Engineer: The target is a DUF4325 domain-containing protein from Bacillota.

Target sequence: MLKMAKWGPVLTGRNLGKIVRNEIEAKICSSNTPIIIDFEGIRIASHSFCDEFFGILVLNNEEIIKQIKFINTNETIKRIIKYVMLERMQEKMEAAGQQTITV

Starting minibinder: SDEEKKKKKKLKELVSLLKELMKKIGKSDDDEDVEELKKKMKDVIKKIIKILKSMPPDDFEAMYPMLKRLIKLIQKAQ

Predicted structure:
Amino acid sequence: MLKMAKWGPVLTGRNLGKIVRNEIEAKICSSNTPIIIDFEGIRIASHSFCDEFFGILVLNNEEIIKQIKFINTNETIKRIIKYVMLERMQEKMEAAGQQTITV
Amino acid sequence: SDEEKKKKKKLKELVSLLKELMKKIGKSDDDEDVEELKKKMKDVIKKIIKILKSMPPDDFEAMYPMLKRLIKLIQKAQ
């Protein structure tokens, strides 16, 4: 279990997002077991934070995504997590088939 | 709303098609057929993502398992 409240009630910035992502990766790699991410007590999670801690995993490490569960998310956090997942999924699909257009 | 109902219906149709494509890929022993099926699978996934982006996030707990499955399928289609 990973309690997000250990980093305070306000989660912002990509630096913090990287710290959280690294901890997620380490816990899954060391135990090879699912992790529950607990948002109890979180008032704010910014887009940049959520993209860095989770969206980057969608883009670069899909095997870890299957091991991640969320609990105690509020409506705003749900909206941001969905948004970063879909944006990075779209990026992944487009990058595979894109042709660079040069001037 | 009528617009939301249409999106949910289309989403169900696309998910059903995706499941059929995955089944055919698993049964195929022809590399050319597999690559053609993967291309169709990518097209279906793109349509699913577009619909999901246009939908409100009201039902994240129901959507999250499907989103995780789609991420895995995107990787396999690469």

Analyst: All structures and outcomes here come from a prediction model, not from measurement, and may not reflect real binding.

Engineer: Binder K42 rests on target M93. How does K to L at position 42 alter recognition?

Analyst: Predicted recognition worsens sharply. The mutant has no reliable placement, and the contacts don't explain why.

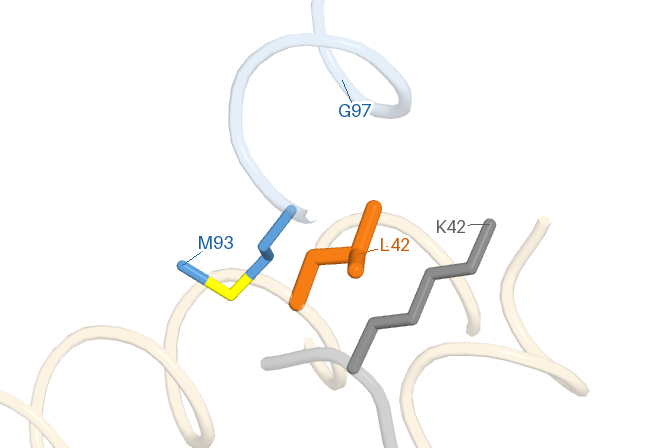
K to L at position 42 near target M93 and G97, with the old side chain gray, the new orange and target residues blue. Throughout, dashed lines are the polar contacts of just the one model drawn; the text counts only contacts that most of the models share.

Engineer: Binder K46 grazes target M93. Which way does affinity move with K to L at position 46?

Analyst: Essentially nowhere, as modelled. Leucine settles against M93, but binder Q75 loses its hydrogen bond to target K92, perhaps cancelling the benefit.

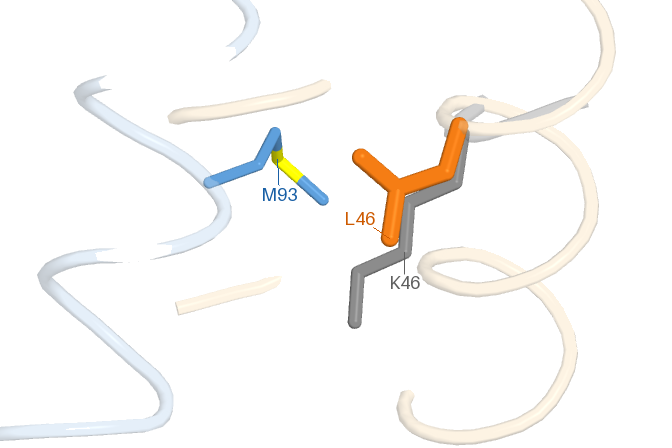
K to L at position 46, beside target M93.

Engineer: Binder P56 brushes target K82, and binder Q78 skims target K92, M93 and A96. Is P to S at position 56, with Q to N at 78, a gain or a loss?

Analyst: A large predicted loss. No dependable complex emerges. Proline may brace the loop, but neither mutation is isolated.

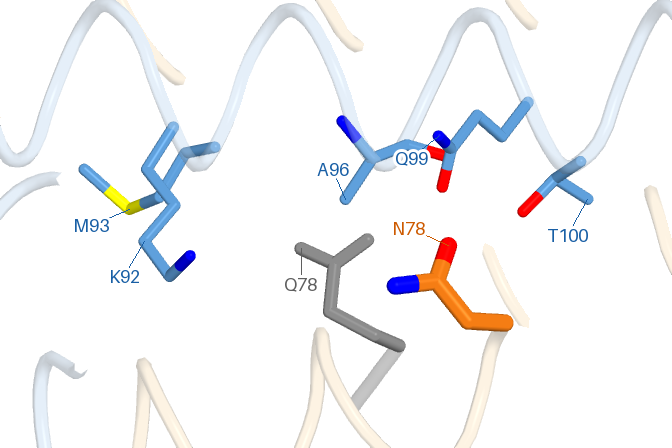
Q to N at position 78, near target K92, M93 and A96.

Engineer: Binder I49 contacts target M89 and Q90, while binder K53 touches target L86 and pairs with E87. What happens with I to V at position 49 and K to R at 53?

Analyst: Predicted binding goes down. The binder shifts: valine loses M89, and arginine meets target Y83 but drops the E87 salt bridge. Binder Y64 also loses its hydrogen bond, suggesting the disruption spreads.

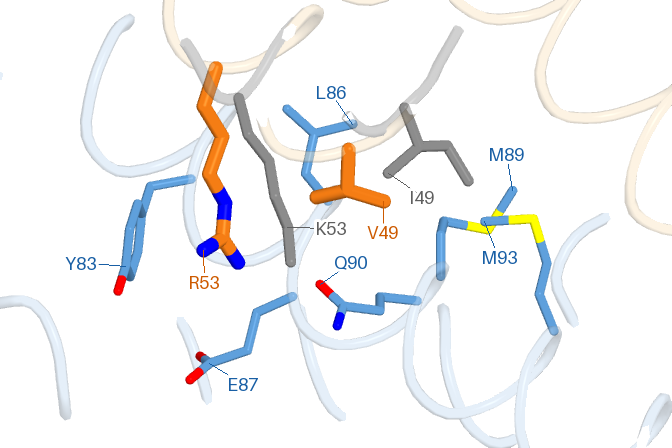
I to V at position 49 and K to R at 53, near target Y83, E87 and M89.

Engineer: Binder K72 sits near target K66, also positive. Would K to E at position 72 give a firmer hold?

Analyst: Yes, firmer in the prediction, and this mutant replaces the starting design as the incumbent. Glutamate forms a salt bridge with K66, probably turning repulsion into attraction.

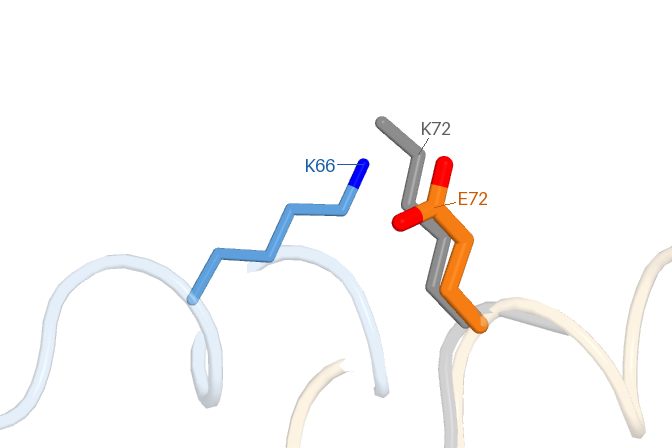
K to E at position 72, beside target K66.

Engineer: Binder I45 touches target M93, and binder P57 lies against target K78 and R79. How do I to L at position 45 and P to E at 57 alter recognition?

Analyst: Predicted recognition is about unchanged. Leucine keeps M93 and glutamate pairs with R79, but lost packing against target L86 and K82 may offset that salt bridge.

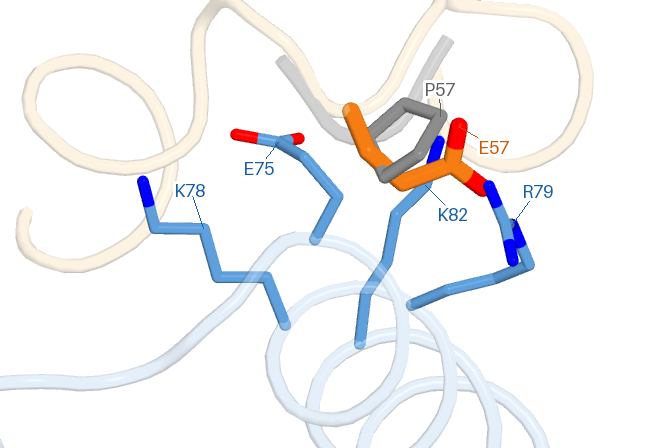
P to E at position 57, near target K78 and R79.

Engineer: Binder Y64 nestles among target F54, I68, F70 and M85, hydrogen bonding to I68's backbone. Binder Q78 now bonds to target K92's backbone and touches A96. Where does affinity go with Y to I at position 64 and Q to M at 78?

Analyst: Steeply downward, as computed. The binder finds no convincing position. Losing tyrosine's ring and hydroxyl is a plausible cause, though the methionine could contribute.

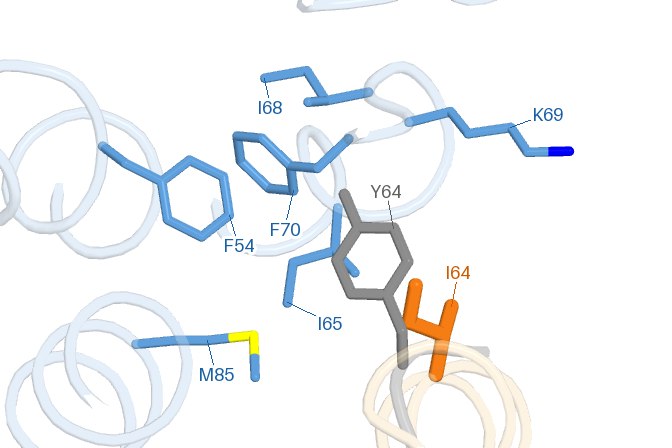
Y to I at position 64, among target F54, I68, F70 and M85.

Engineer: Binder P57 contacts target K78 and R79; binder I71 contacts target V58, E62 and M89. Is P to V at position 57, with I to L at 71, a gain or a loss?

Analyst: A predicted gain, and both join the incumbent. Each keeps its contacts, with valine adding target K82 and leucine adding target I65 and K92. These nonpolar shapes may fit better, including along lysine's carbon chain, but the credit can't be divided.

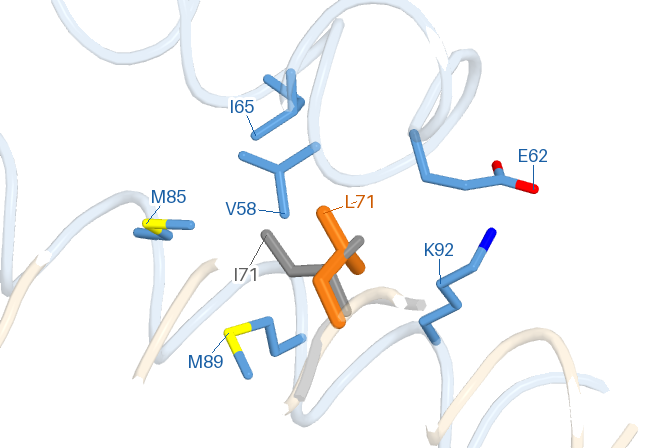
I to L at position 71, among target V58, I65, M89 and K92.

Engineer: Binder K39 has no lasting contact with the target. What happens with K to Q at position 39?

Analyst: Binding is expected to stay put. Glutamine doesn't engage the target either, which probably explains it.

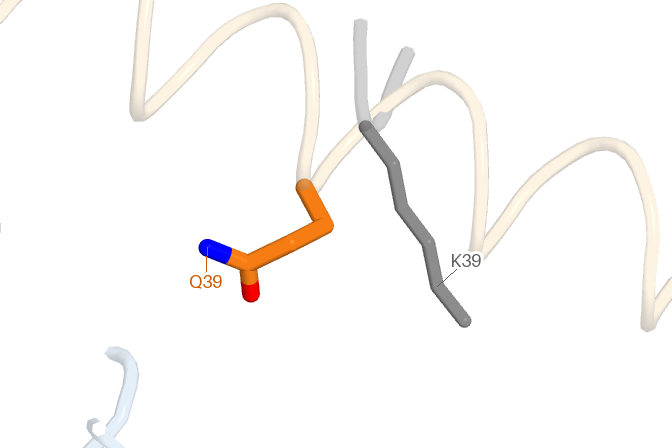
K to Q at position 39, with no target residue close enough to show.

Engineer: Binder K53 touches target L86, pairs with E87 and hydrogen bonds to Q90. Would K to I at position 53 hold more firmly?

Analyst: No, about as firmly, by prediction. Isoleucine keeps L86 and its backbone bonds to target K82, possibly compensating for the two lost polar links.

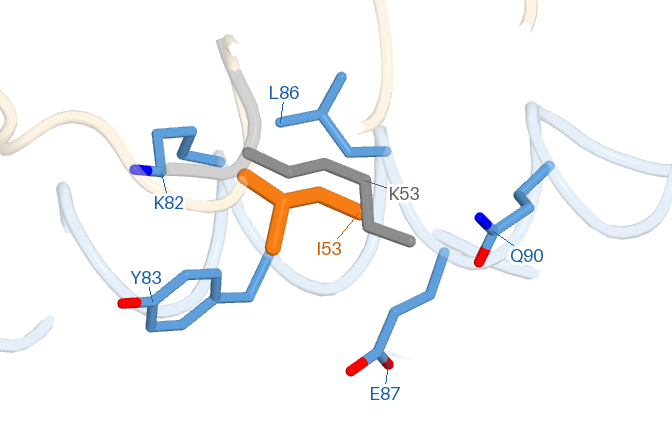
K to I at position 53, near target K82, L86, E87 and Q90.

Engineer: Binder Y64 meets target F54, F70, M85 and the I68 backbone. How does Y to H at position 64 alter recognition?

Analyst: Modelled recognition worsens greatly. Histidine retains only F70. Its smaller, more polar ring presumably can neither cover this hydrophobic patch nor reach the backbone.

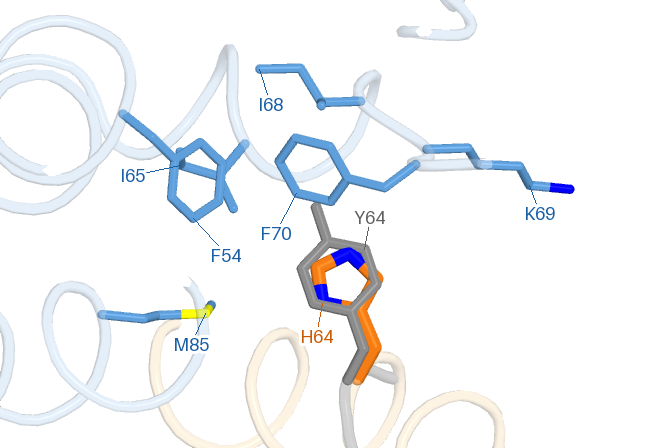
Y to H at position 64, among target F54, I68, F70 and M85.

Engineer: Binder V57 touches target K78, R79 and K82, while binder Q78 grazes target K92 and M93. Which way does affinity move with V to Q at position 57 and Q to W at 78?

Analyst: Downward, in the prediction. Glutamine loses K78 and tryptophan leans on target A96. Salt bridges appear elsewhere, so the contacts offer no clear explanation.

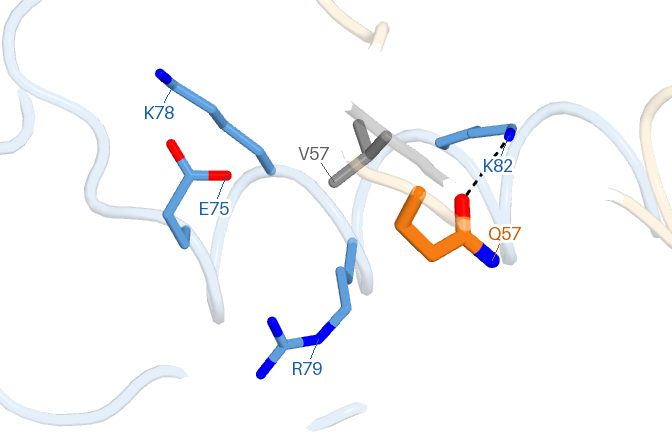
V to Q at position 57, near target K78, R79 and K82.

Engineer: Binder K6 has no stable target contact, and binder K42 rests on target M93. Is K to R at position 6, with K to I at 42, a gain or a loss?

Analyst: A computed gain, so the incumbent takes both. Arginine remains unengaged, isoleucine keeps M93, and binder Q78 picks up target A96. Isoleucine may suit methionine, but it isn't isolated, and leucine fared badly here in the starting design, so hydrophobicity alone is no explanation.

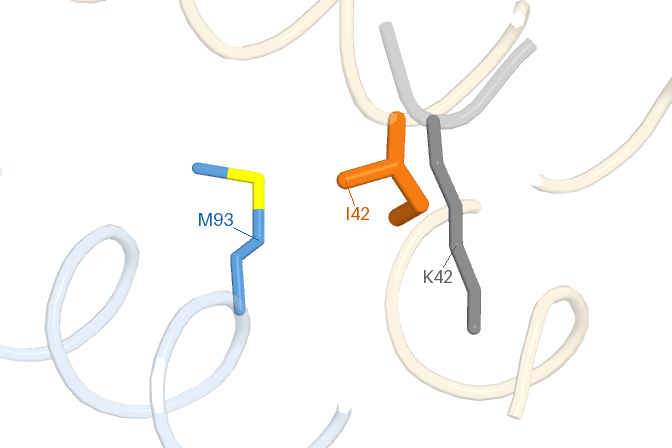
K to I at position 42, beside target M93.

Engineer: Binder I74 sits against target M89, K92 and M93; binder K39 still lacks a steady partner. What happens with I to M at position 74 and K to Q at 39?

Analyst: Predicted binding falls a long way. Methionine keeps the same neighbours, but binder Q75 loses its bond to target K92. The mutation at 39 was neutral earlier, which implicates methionine, though the contacts hardly explain so large a drop.

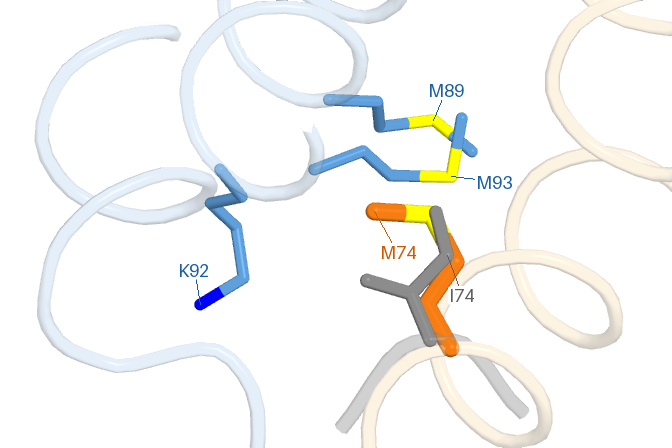
I to M at position 74, near target M89, K92 and M93.

Engineer: Binder F60 lies on target K78 and I81, and binder E61 pairs with that lysine. Would F to K at position 60 and E to P at 61 tighten the hold?

Analyst: No, the expected hold is far weaker, with no trustworthy bound arrangement. Together they remove a ring and an acid, bring positive charge toward target lysines and may distort the helix; any of these could matter.

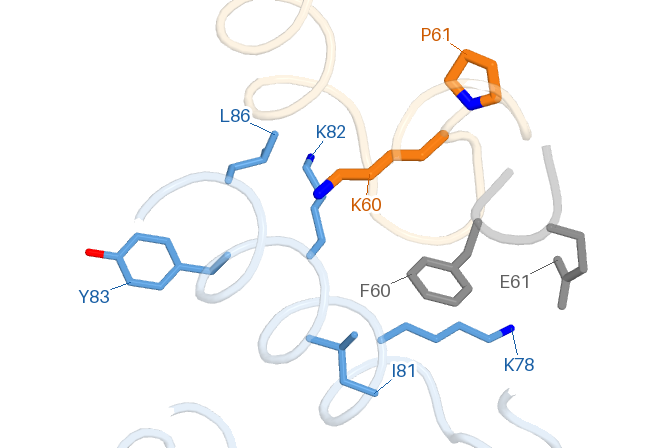
F to K at position 60 and E to P at 61, overlaid on the earlier pose near target K78, I81 and K82.

Engineer: Binder K46 contacts target M93; binder I74 contacts target M89, K92 and M93. How do K to F at position 46 and I to W at 74 alter recognition?

Analyst: Predicted recognition worsens severely. Phenylalanine adds target Q90 and E94, while tryptophan trades M89 and K92 for target A96. Binder I42 and L71 lose packing too, suggesting the added bulk pries the surfaces apart.

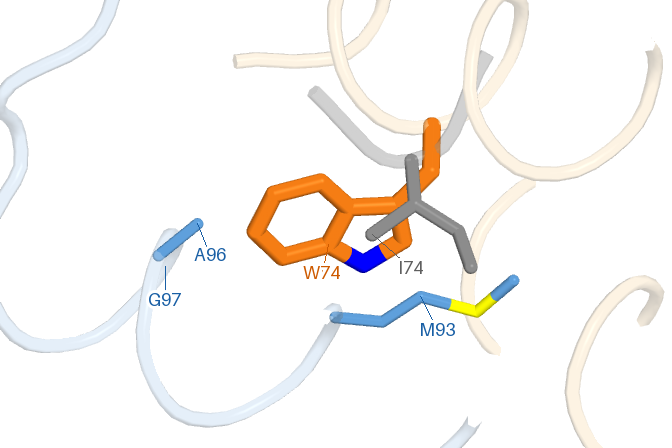
I to W at position 74 near target M93 and A96, with the old binder overlaid on the new pose.

Engineer: Binder K53 engages target L86, E87 and Q90, and binder Q78 touches target A96. Where does affinity go with K to E at position 53 and Q to R at 78?

Analyst: Downward, as modelled. The E87 salt bridge disappears, and arginine lands near positive target K92. Isoleucine at 53 gave up that bridge harmlessly, so repulsion at either site seems likelier.

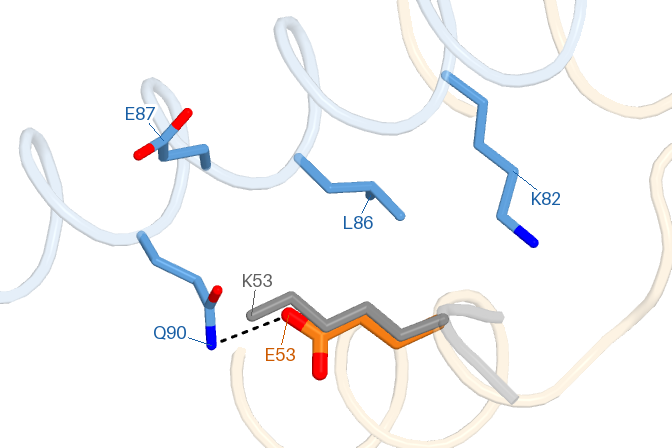
K to E at position 53, near target L86, E87 and Q90.

Engineer: Which design comes out best?

Analyst: The incumbent, carrying R6, I42, V57, L71 and E72. It is predicted to bind far better than the start, with a confidently modelled interface.

Final sequence: SDEEKRKKKKLKELVSLLKELMKKIGKSDDDEDVEELKKKMIDVIKKIIKILKSMPVDDFEAMYPMLKRLLELIQKAQ

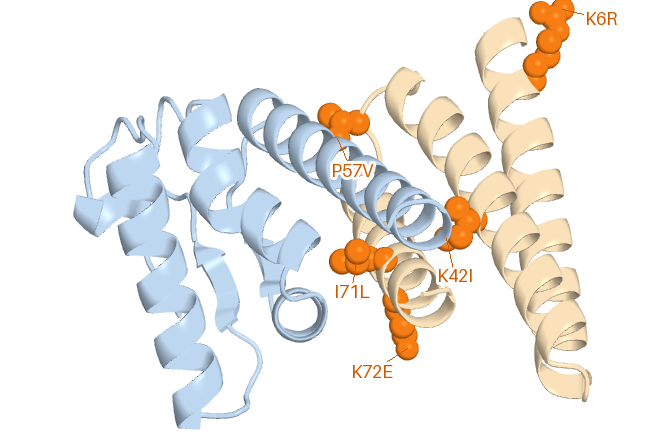
The final complex, with the target pale blue, the binder pale orange and mutated side chains as orange spheres.

Engineer: What does this target want from a binder?

Analyst: The predictions favor tyrosine at binder position 64, covering target F54, F70 and M85 and bonding to the I68 backbone. They favor medium-sized aliphatic side chains along the target helix bearing L86, M89 and M93: binder I42, I45, I49, L71 and I74. In the binder loop, valine at 57 fits, though its gain, like those at 42 and 71, comes in a pair.

They also favor glutamate at binder position 72, near target K66, and keeping binder F60 and E61 beside target K78. Binder positions 39, 46 and 53 tolerate some change. They disfavor smaller residues at 64, leucine at 42, and probably methionine or tryptophan at 74 and positive charges facing target lysines.